# Minibinder design against cell division cycle protein 27 homolog B

The target was cell division cycle protein 27 homolog B from flowering plants (Mesangiospermae), possibly a single domain of it. The site was a largely helical surface with hydrophobic side chains bordered by charged ones. All structures and binding effects described here were computed, not measured in a laboratory.

Target sequence: MYSSCNFFILHWCFIYIHRYVALEDFENGIKSFQNALRIDSRHYNAWHGLGMVYLRQEKFEISEHHFRLAFQINPCSSVIMSYLGTALHTLKKNKEALEMMDRAILADKKNPLPFYQKANILVSMENFDGALAVLEELKEFAPRECSIYALMGRIYKRRNMYDRAMLNFGLALDLKPSATDVAAIKAAIEKLHVPDELEDKDAL

Starting binder sequence: SKEERLEKLAEQIEASKGELTALELQLEAVYANNPQGDPDANKEIQRLAFKIAKVRVRLYDLREDVEEVEEE

Backbone model:
Amino acid sequence: MYSSCNFFILHWCFIYIHRYVALEDFENGIKSFQNALRIDSRHYNAWHGLGMVYLRQEKFEISEHHFRLAFQINPCSSVIMSYLGTALHTLKKNKEALEMMDRAILADKKNPLPFYQKANILVSMENFDGALAVLEELKEFAPRECSIYALMGRIYKRRNMYDRAMLNFGLALDLKPSATDVAAIKAAIEKLHVPDELEDKDAL
Amino acid sequence: SKEERLEKLAEQIEASKGELTALELQLEAVYANNPQGDPDANKEIQRLAFKIAKVRVRLYDLREDVEEVEEE
């Protein structure tokens, strides 16, 4: 269910119900989840859904609040913990975000999302060795997730290890990424081999 | 014909897989013979990594071509 190459992008698509997020129909999405909460105030999936809508709207403090309400009702959900940690990261609360991702990992050792998000948090903190270690751990049980190799490629690129970046981008392509991700990966490979005068545009 | 086009694509895919395997073996040999990463070895690693990435792009495109023919 969560094993696709574009796992991070697919999480944005969880609220990507045809009617609400794809059409940017945030008002109707909010009303729908609010109606569910009027019927059952402990409907943690409705709290979580509101958190996802507000995250898509880049209302990060409101998003974190709603993910926390879902978490308080269902504290054992690795998925809810992962999204709460993502919201905390967008608010620059990196220590709390990492702690939440570690709890999400303990709650479900086979959930790739908190591993991937932990790696992203570590990258934002310029802890590239830590990020690579988390991704190697993720690779042990989800070796066919293309997002792992795409992120490793980006990390190696930032470390000027262009051979490893190209190899990892190539492996990501082998795992059938989405059309949008394919274009980004191809552009990253091509930019690494373009003469210096064409470096003004960043890869990925 | 559709069948002839799929057969040609399959041949191209198999040829590209063979090229990929050969390049990967060459890269392994460079790593094994040059563990300290001297400048000539680093240039060869870059060259091989680029070729491998290009072959994987080509393999991706060929597999997309197969899907397009199958959907006709």
């Amino acid at each position: 269910m969560y094993s696709s190459c574009n796992f991070f992008i697919l999480h944005w698509c969880f609220i990507y119900i045809h009617r609400y997020v794809a059409l940017e129909d945030f008002e109707n999405g909010i009303k729908s989840f609010q109606n569910a909460l009027r019927i059952d105030s402990r409907h943690y999936n409705a709290w979580h859904g509101l958190g996802m809508v507000y995250l898509r709207q880049e209302k990060f403090e409101i998003s974190e609040h709603h993910f926390r309400l879902a978490f308080q009702i269902n504290p054992c959900s690795s998925v809810i913990m992962s999204y709460l940690g993502t919201a905390l990261h967008t608010l620059k609360k990196n220590k709390e975000a990492l702690e939440m991702m570690d709890r999400a990992i303990l709650a479900d050792k086979k959930n790739p999302l908190p591993f991937y998000q932990k790696a992203n948090i570590l990258v934002s903190m310029e802890n590239f060795d830590g990020a690579l270690a988390v991704l190697e751990e993720l690779k042990e049980f989800a070796p066919r997730e293309c997002s792992i190799y795409a992120l490793m490629g980006r990390i190696y690129k930032r470390r000027n290890m262009y051979d490893r970046a190209m190899l990892n981008f190539g492996l990501a392509l082998d795992l059938k990424p989405s059309a949008t991700d394919v274009a980004a990966i191809k552009a990253a490979i091509e930019k690494l081999h373009v003469p210096d005068e064409l470096e003004d545009k960043d890869a990925l | 014909s559709k069948e002839e086009r799929l057969e040609k694509l399959a041949e191209q895919i198999e040829a590209s897989k063979g090229e990929l395997t050969a390049l990967e073996l060459q890269l392994e040999a460079v790593y094994a013979n040059n563990p300290q990463g001297d400048p000539d070895a680093n240039k060869e690693i870059q060259r091989l990594a680029f070729k491998i990435a290009k072959v994987r792009v080509r393999l991706y495109d060929l597999r997309e071509d197969v899907e397009e023919v199958e959907e006709e």

The site ran from target Tyr162 to Val194, with Met166, Leu167 and Ile189 forming a nonpolar patch. The 72-residue binder met it mainly through its second helix. Below, residues numbered up to 72 belong to the binder unless stated otherwise, and higher numbers belong to the target. Each variant was made from, and compared with, the best design so far, called the incumbent.

## 1. Tyr31Val and Ala49Asn

With Tyr31Val and Ala49Asn, predicted affinity fell sharply. Ala49 had nestled against target Asp163, Met166 and Leu167, while Tyr31, on the first helix, only grazed that area. The variant had no reliable binding mode. A larger, polar asparagine may have crowded the patch, but the mutations were not separated.

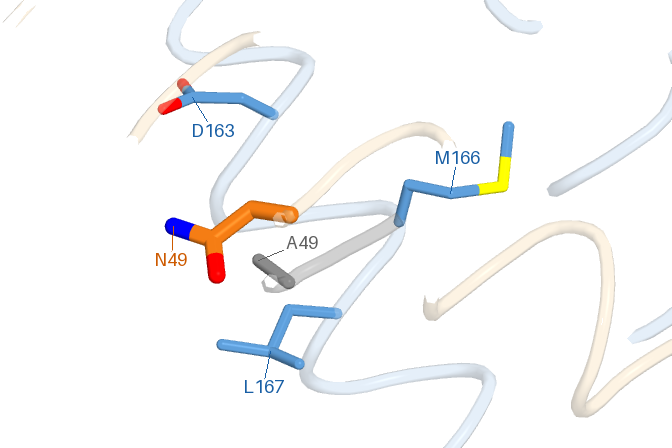
Ala49Asn beside target Asp163, Met166 and Leu167, with the old side chain gray, the new one orange and target residues blue. Only one of the repeated predictions is pictured each time, with dashes for its possible hydrogen bonds; the discussion ignores those that don't recur across predictions.

## 2. Leu27Met and Arg56Lys

Leu27Met with Arg56Lys gave a poorer predicted binder. Lys56 kept arginine's salt bridge to target Asp174, but Met27 only brushed Leu167, where leucine had rested. Ile52 also left Leu167, and Arg63 lost its bridge to Asp174. These losses apparently outweighed a new contact between Arg47 and Leu198, though either mutation could have been responsible.

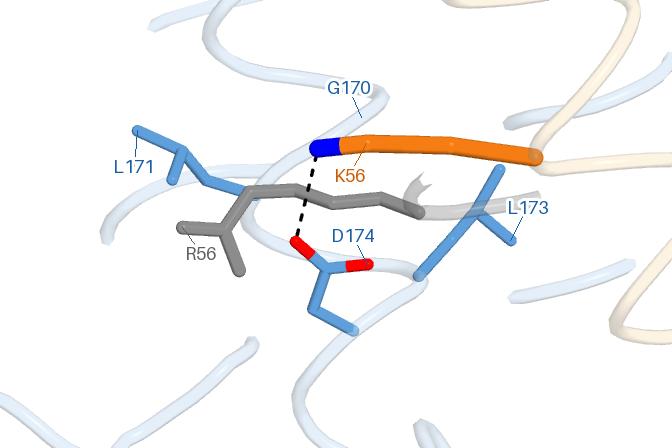
Arg56Lys with target Gly170, Leu171, Leu173 and Asp174.

## 3. Val57Ser

Val57Ser was predicted to be advantageous. Valine had leaned on target Leu173 and Lys186, which serine hardly reached. In exchange, Phe50 met Ile189 and Lys54 formed a salt bridge with Glu190. Removing the branched side chain may have let the helix settle more favorably. This variant became the incumbent.

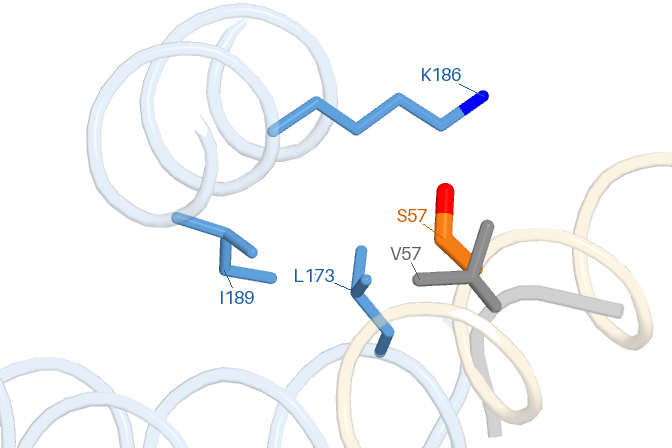
Val57Ser with target Leu173, Lys186 and Ile189.

## 4. Phe50Tyr

Predicted affinity rose with Phe50Tyr. The ring stayed against target Met166, Ile189 and His193, and the residue now also touched and hydrogen-bonded to Glu190. Tyrosine probably suited this boundary, offering a ring to the nonpolar surface and a hydroxyl to the carboxylate. The new incumbent carried Ser57 and Tyr50.

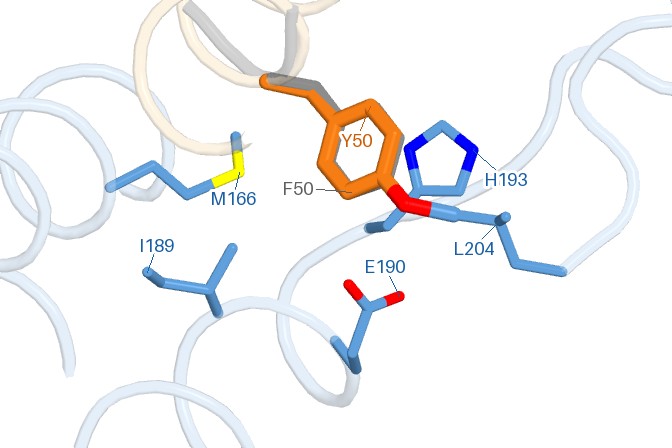
Phe50Tyr with target Met166, Ile189, Glu190 and His193.

## 5. Ala49Ile and Glu67His

Ala49Ile and Glu67His together were computed to be strongly unfavorable. No dependable complex emerged. Glu67 had made only glancing contact with target Lys176, whereas Ala49 had sat within the main patch. Isoleucine's bulk was thus the likelier cause, although this pair could not establish that.

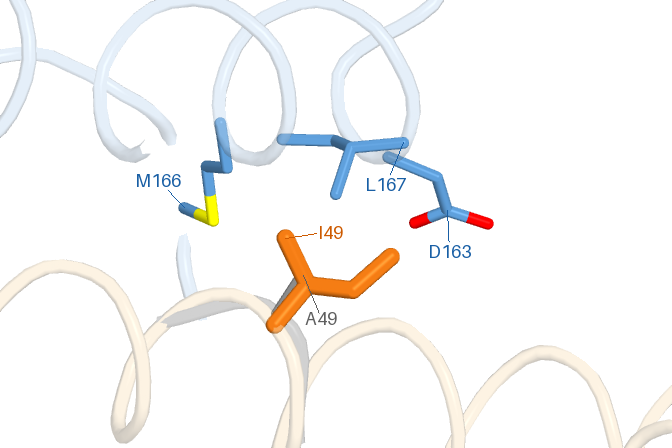
Ala49Ile with target Asp163, Met166 and Leu167.

## 6. Arg47Lys

Arg47Lys was predicted to be tolerated, with little change. Arginine had skimmed target Glu199 and Asp202, and lysine kept the positive charge without any lasting contact. Those peripheral contacts seemed to contribute little, and the incumbent stayed.

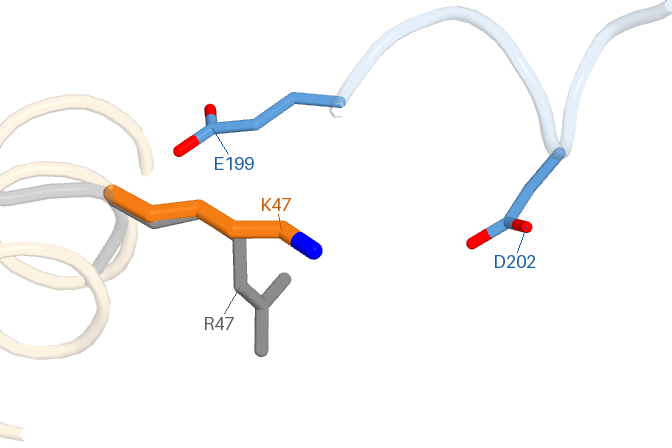
Arg47Lys near target Glu199 and Asp202.

## 7. Gln46Glu and Glu67Asp

The variant with Gln46Glu and Glu67Asp underperformed in silico. Glu46 still lay against target Asp163 but lost glutamine's hydrogen bond to its backbone. Asp67 remained at the fringe of Lys176. Replacing a hydrogen-bond donor with a negative charge beside an aspartate plausibly explained the decline, though neither mutation was tested alone.

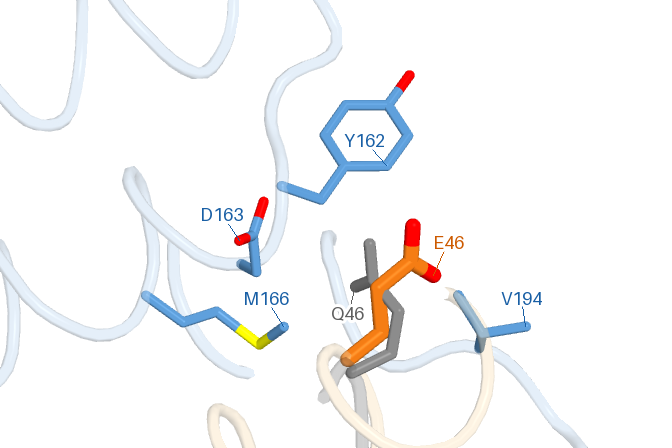
Gln46Glu with target Tyr162, Asp163, Met166 and Val194.

## 8. Tyr50Leu

Tyr50Leu was predicted to be severely damaging. Leucine still touched target Met166 and His193 but gave up Ile189 and Glu190, including the hydrogen bond. The Lys54 bridge to Glu190 and the packing of Gln46 against Asp163 also disappeared. Hydrophobicity alone seemed insufficient without the ring's reach and its hydroxyl.

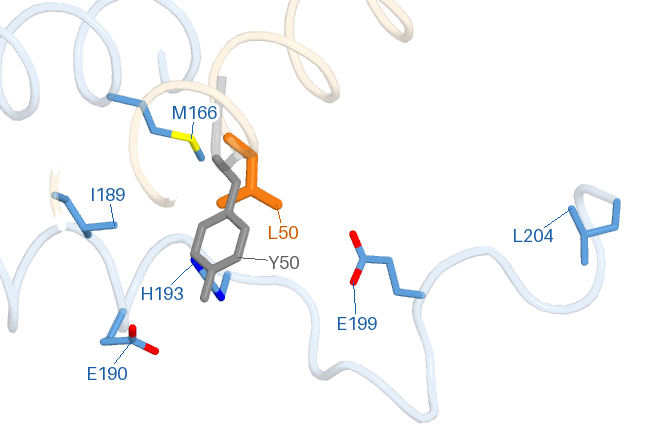
Tyr50Leu with target Met166, Ile189, Glu190 and His193.

## 9. Lys51Ala

Lys51Ala left predicted affinity essentially unchanged. Lysine had only flanked target Asp202, and alanine made no persistent contact. Nearby opposite charges apparently added little without a real salt bridge. The incumbent kept Lys51.

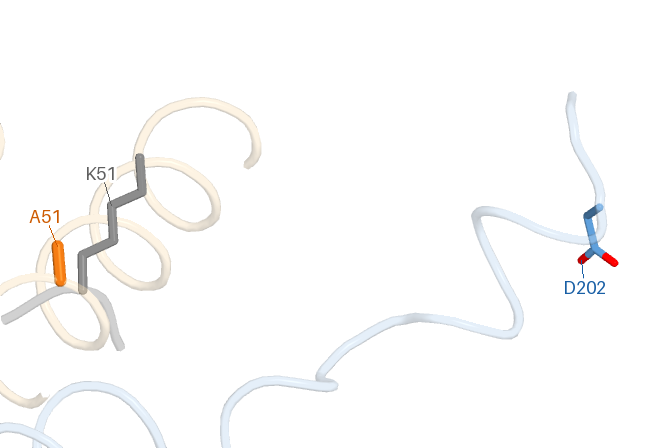
Lys51Ala near target Asp202.

## 10. Arg56Ile

Arg56Ile produced a much poorer predicted binder. Arginine had stretched across target Gly170 and Leu171 to pair with Asp174. Isoleucine held no stable contact, and the binder adopted a different pose. A long, positive side chain probably helped fix the helix in place.

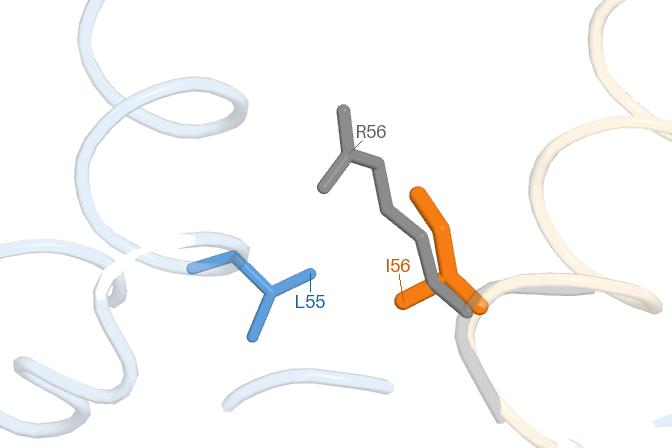
Arg56Ile with target Leu55, shown with the old binder laid onto the new pose.

## 11. Ala49Gly

Predicted affinity dropped steeply with Ala49Gly. Glycine lost target Asp163 and scarcely met Met166 or Leu167. Leu27 and Ile52 also left Leu167, and Ala53 left Met166. New contacts from Ile45 to Leu167 and from Gln46 to Tyr162 and the Leu192 backbone did not compensate. Alanine's methyl group likely filled a small space, and flexible glycine may also have weakened the helix.

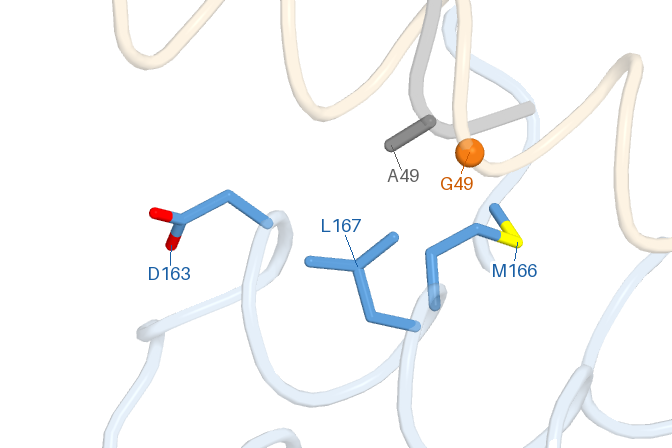
Ala49Gly with target Asp163, Met166 and Leu167.

## 12. Ser57Lys

Ser57Lys was computed to be highly unfavorable. Serine had sat lightly beside target Leu173 and Lys186, and with lysine no convincing pose was found. Crowding and repulsion from Lys186 were both plausible, consistent with serine having outperformed the larger valine.

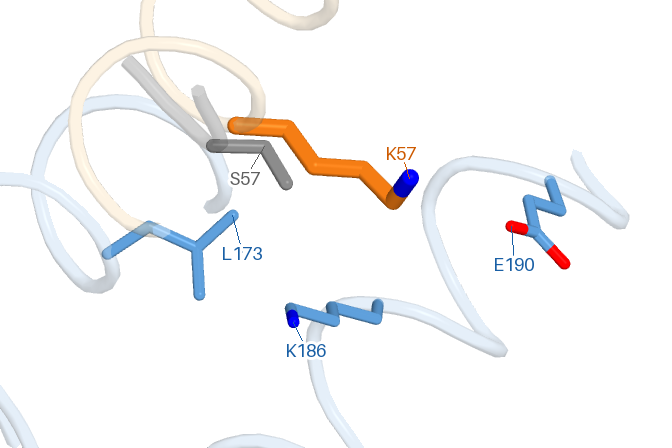
Ser57Lys with target Leu173, Lys186 and Glu190.

## 13. Ala49Val

On its own, Ala49Val underperformed by a wide margin in silico. The snug fit against target Asp163, Met166 and Leu167 gave way to an uncertain placement of the binder. Taken with the glycine result, this suggested room for a methyl group and little more. Crowding could likewise have accounted for the asparagine and isoleucine variants.

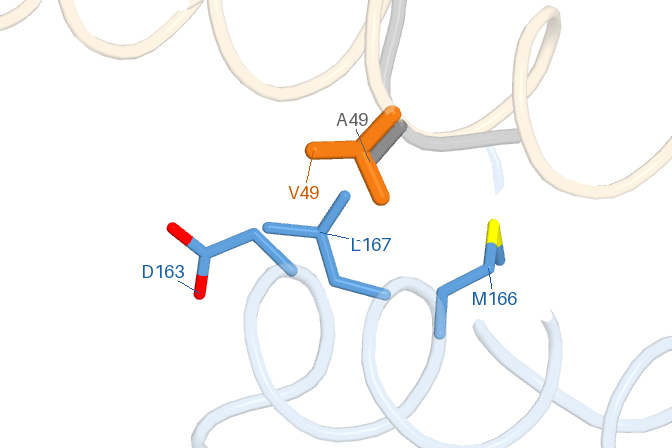
Ala49Val with target Asp163, Met166 and Leu167.

## 14. Arg47Tyr

Arg47Tyr lowered predicted affinity. Like arginine, tyrosine only skirted target Glu199 and Asp202, now brushing Leu198 too. Lys54 gained packing against Glu190, but packing was lost between Gln46 and Asp163, Tyr50 and Glu190, and Arg56 and Leu171. Since lysine had been tolerated, positive charge may have mattered near this acidic stretch, but the local contacts did not explain the result.

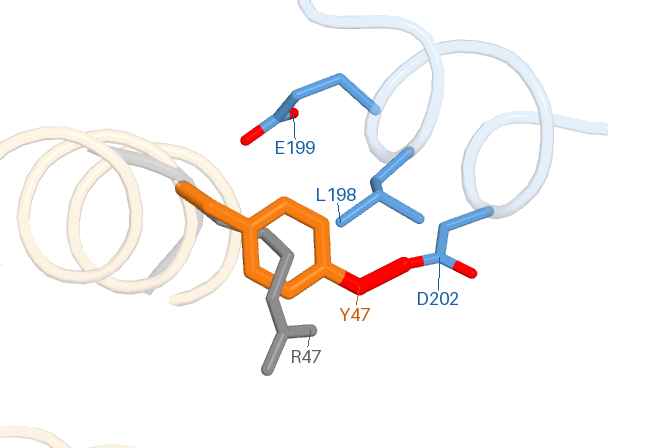
Arg47Tyr near target Leu198, Glu199 and Asp202.

## 15. Ile52Val and Arg63Ala

Combining Ile52Val with Arg63Ala was predicted to be very damaging. Val52 still reached target Leu167, but Ala63 could not replace arginine's salt bridge to Asp174. At Asp163, Tyr31 gained a hydrogen bond while Gln46 lost its packing. The missing bridge was the more obvious suspect, though the smaller valine may have contributed.

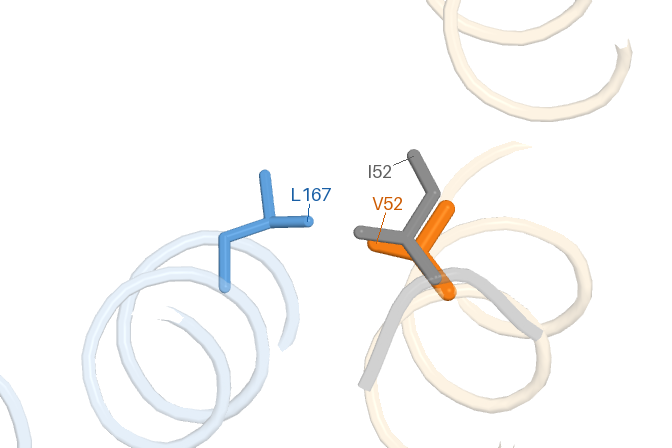
Ile52Val with target Leu167.

## 16. Ile45Gln and Gln46Arg

Ile45Gln with Gln46Arg outperformed the incumbent in silico. Both positions had rested against target Asp163. Gln45 now barely met it, while Arg46 traded its Asp163 contacts for packing against Tyr162 and a hydrogen bond to the Leu192 backbone. Tyr31 gained a hydrogen bond to Asp163. Arginine's long, hydrogen-donating side chain may have suited this edge, but credit could not be divided. Both mutations joined the incumbent.

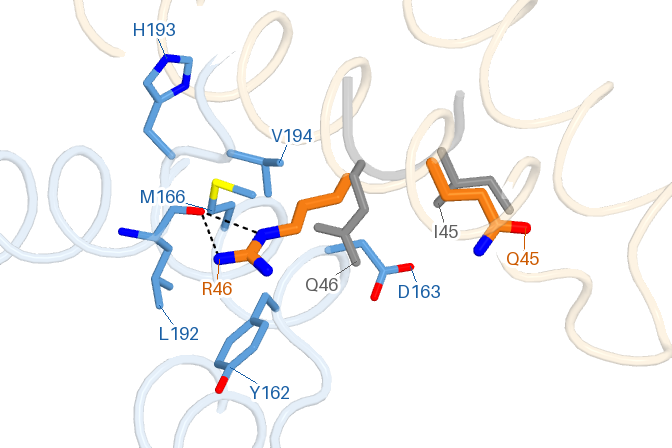
Gln46Arg and Ile45Gln with target Tyr162, Asp163, Met166 and Leu192.

## 17. Lys54Arg

Lys54Arg was computed to be about neutral. Lysine's salt bridge with target Glu190 became a faint contact. The retained positive charge may have sufficed, or the bridge was worth little. Lys54 stayed in the incumbent.

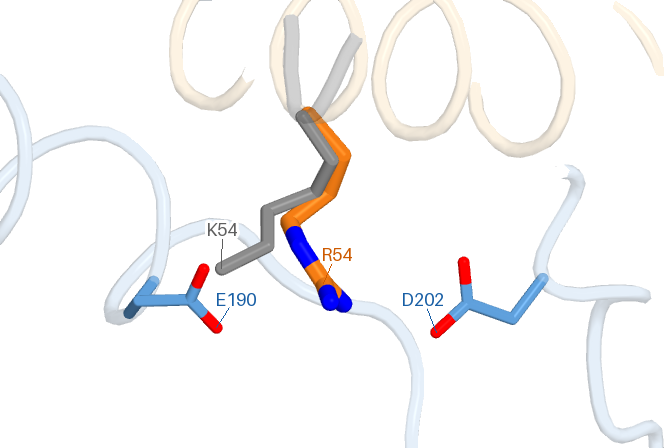
Lys54Arg near target Glu190 and Asp202.

## 18. Tyr31Asn and Ser57Lys

Tyr31Asn plus Ser57Lys made a far poorer predicted binder. Tyr31 had lain against target Asp163 and hydrogen-bonded to it, with Ser57 just beside Leu173 and Lys186. The variant could not be placed reliably. Ser57Lys alone had done the same, so this said little about position 31.

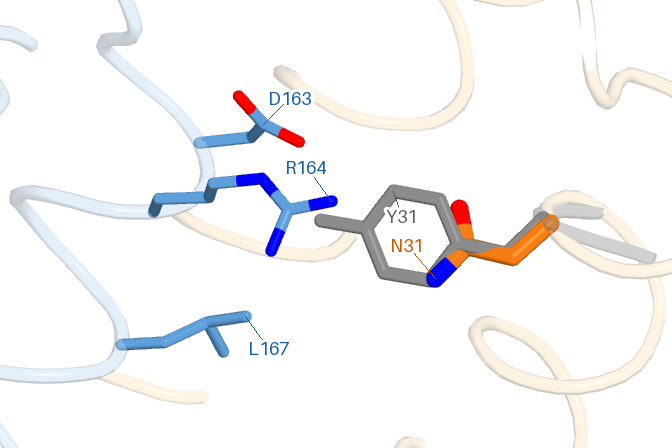
Tyr31Asn with target Asp163, Arg164 and Leu167, shown with the variant laid onto the earlier design's pose.

## Final design

The best design was variant 16, carrying Ile45Gln, Gln46Arg, Phe50Tyr and Val57Ser. It was a far better predicted binder than the starting design, with a confidently modelled interface.

Final binder sequence: SKEERLEKLAEQIEASKGELTALELQLEAVYANNPQGDPDANKEQRRLAYKIAKVRSRLYDLREDVEEVEEE

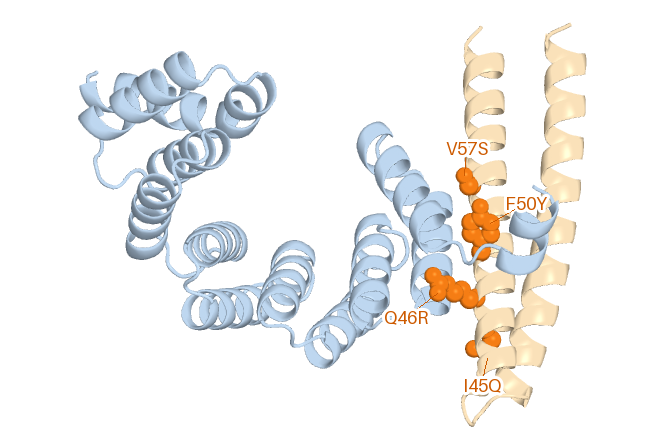
The final complex, with the target pale blue, the binder pale orange and side chains that differ from the start as orange spheres.

## What this target wants from a binder

The predictions favored a close-fitting helix over target Met166, Leu167 and Ile189. Position 49 needed alanine, with Leu27, Ile52 and Ala53 completing the nonpolar core. Position 50 did best with tyrosine, which joined that core to Glu190, and position 57 with a small serine.

Around the core, the predictions favored long, positive side chains at 56 and probably 63, both facing Asp174. Arg46 with Gln45 suited the edge near Tyr162 and Leu192, where Tyr31 bonded to Asp163. Tyr60 against Val182 and the bridges from Asp61 to Lys186 and Glu67 to Lys176 were also present, but never tested individually. Lysine at 47, alanine at 51 and arginine at 54 were tolerated.

The choices to avoid, by these predictions, were glycine or larger residues at 49, leucine at 50, isoleucine at 56, lysine at 57, tyrosine at 47 and probably an acid at 46.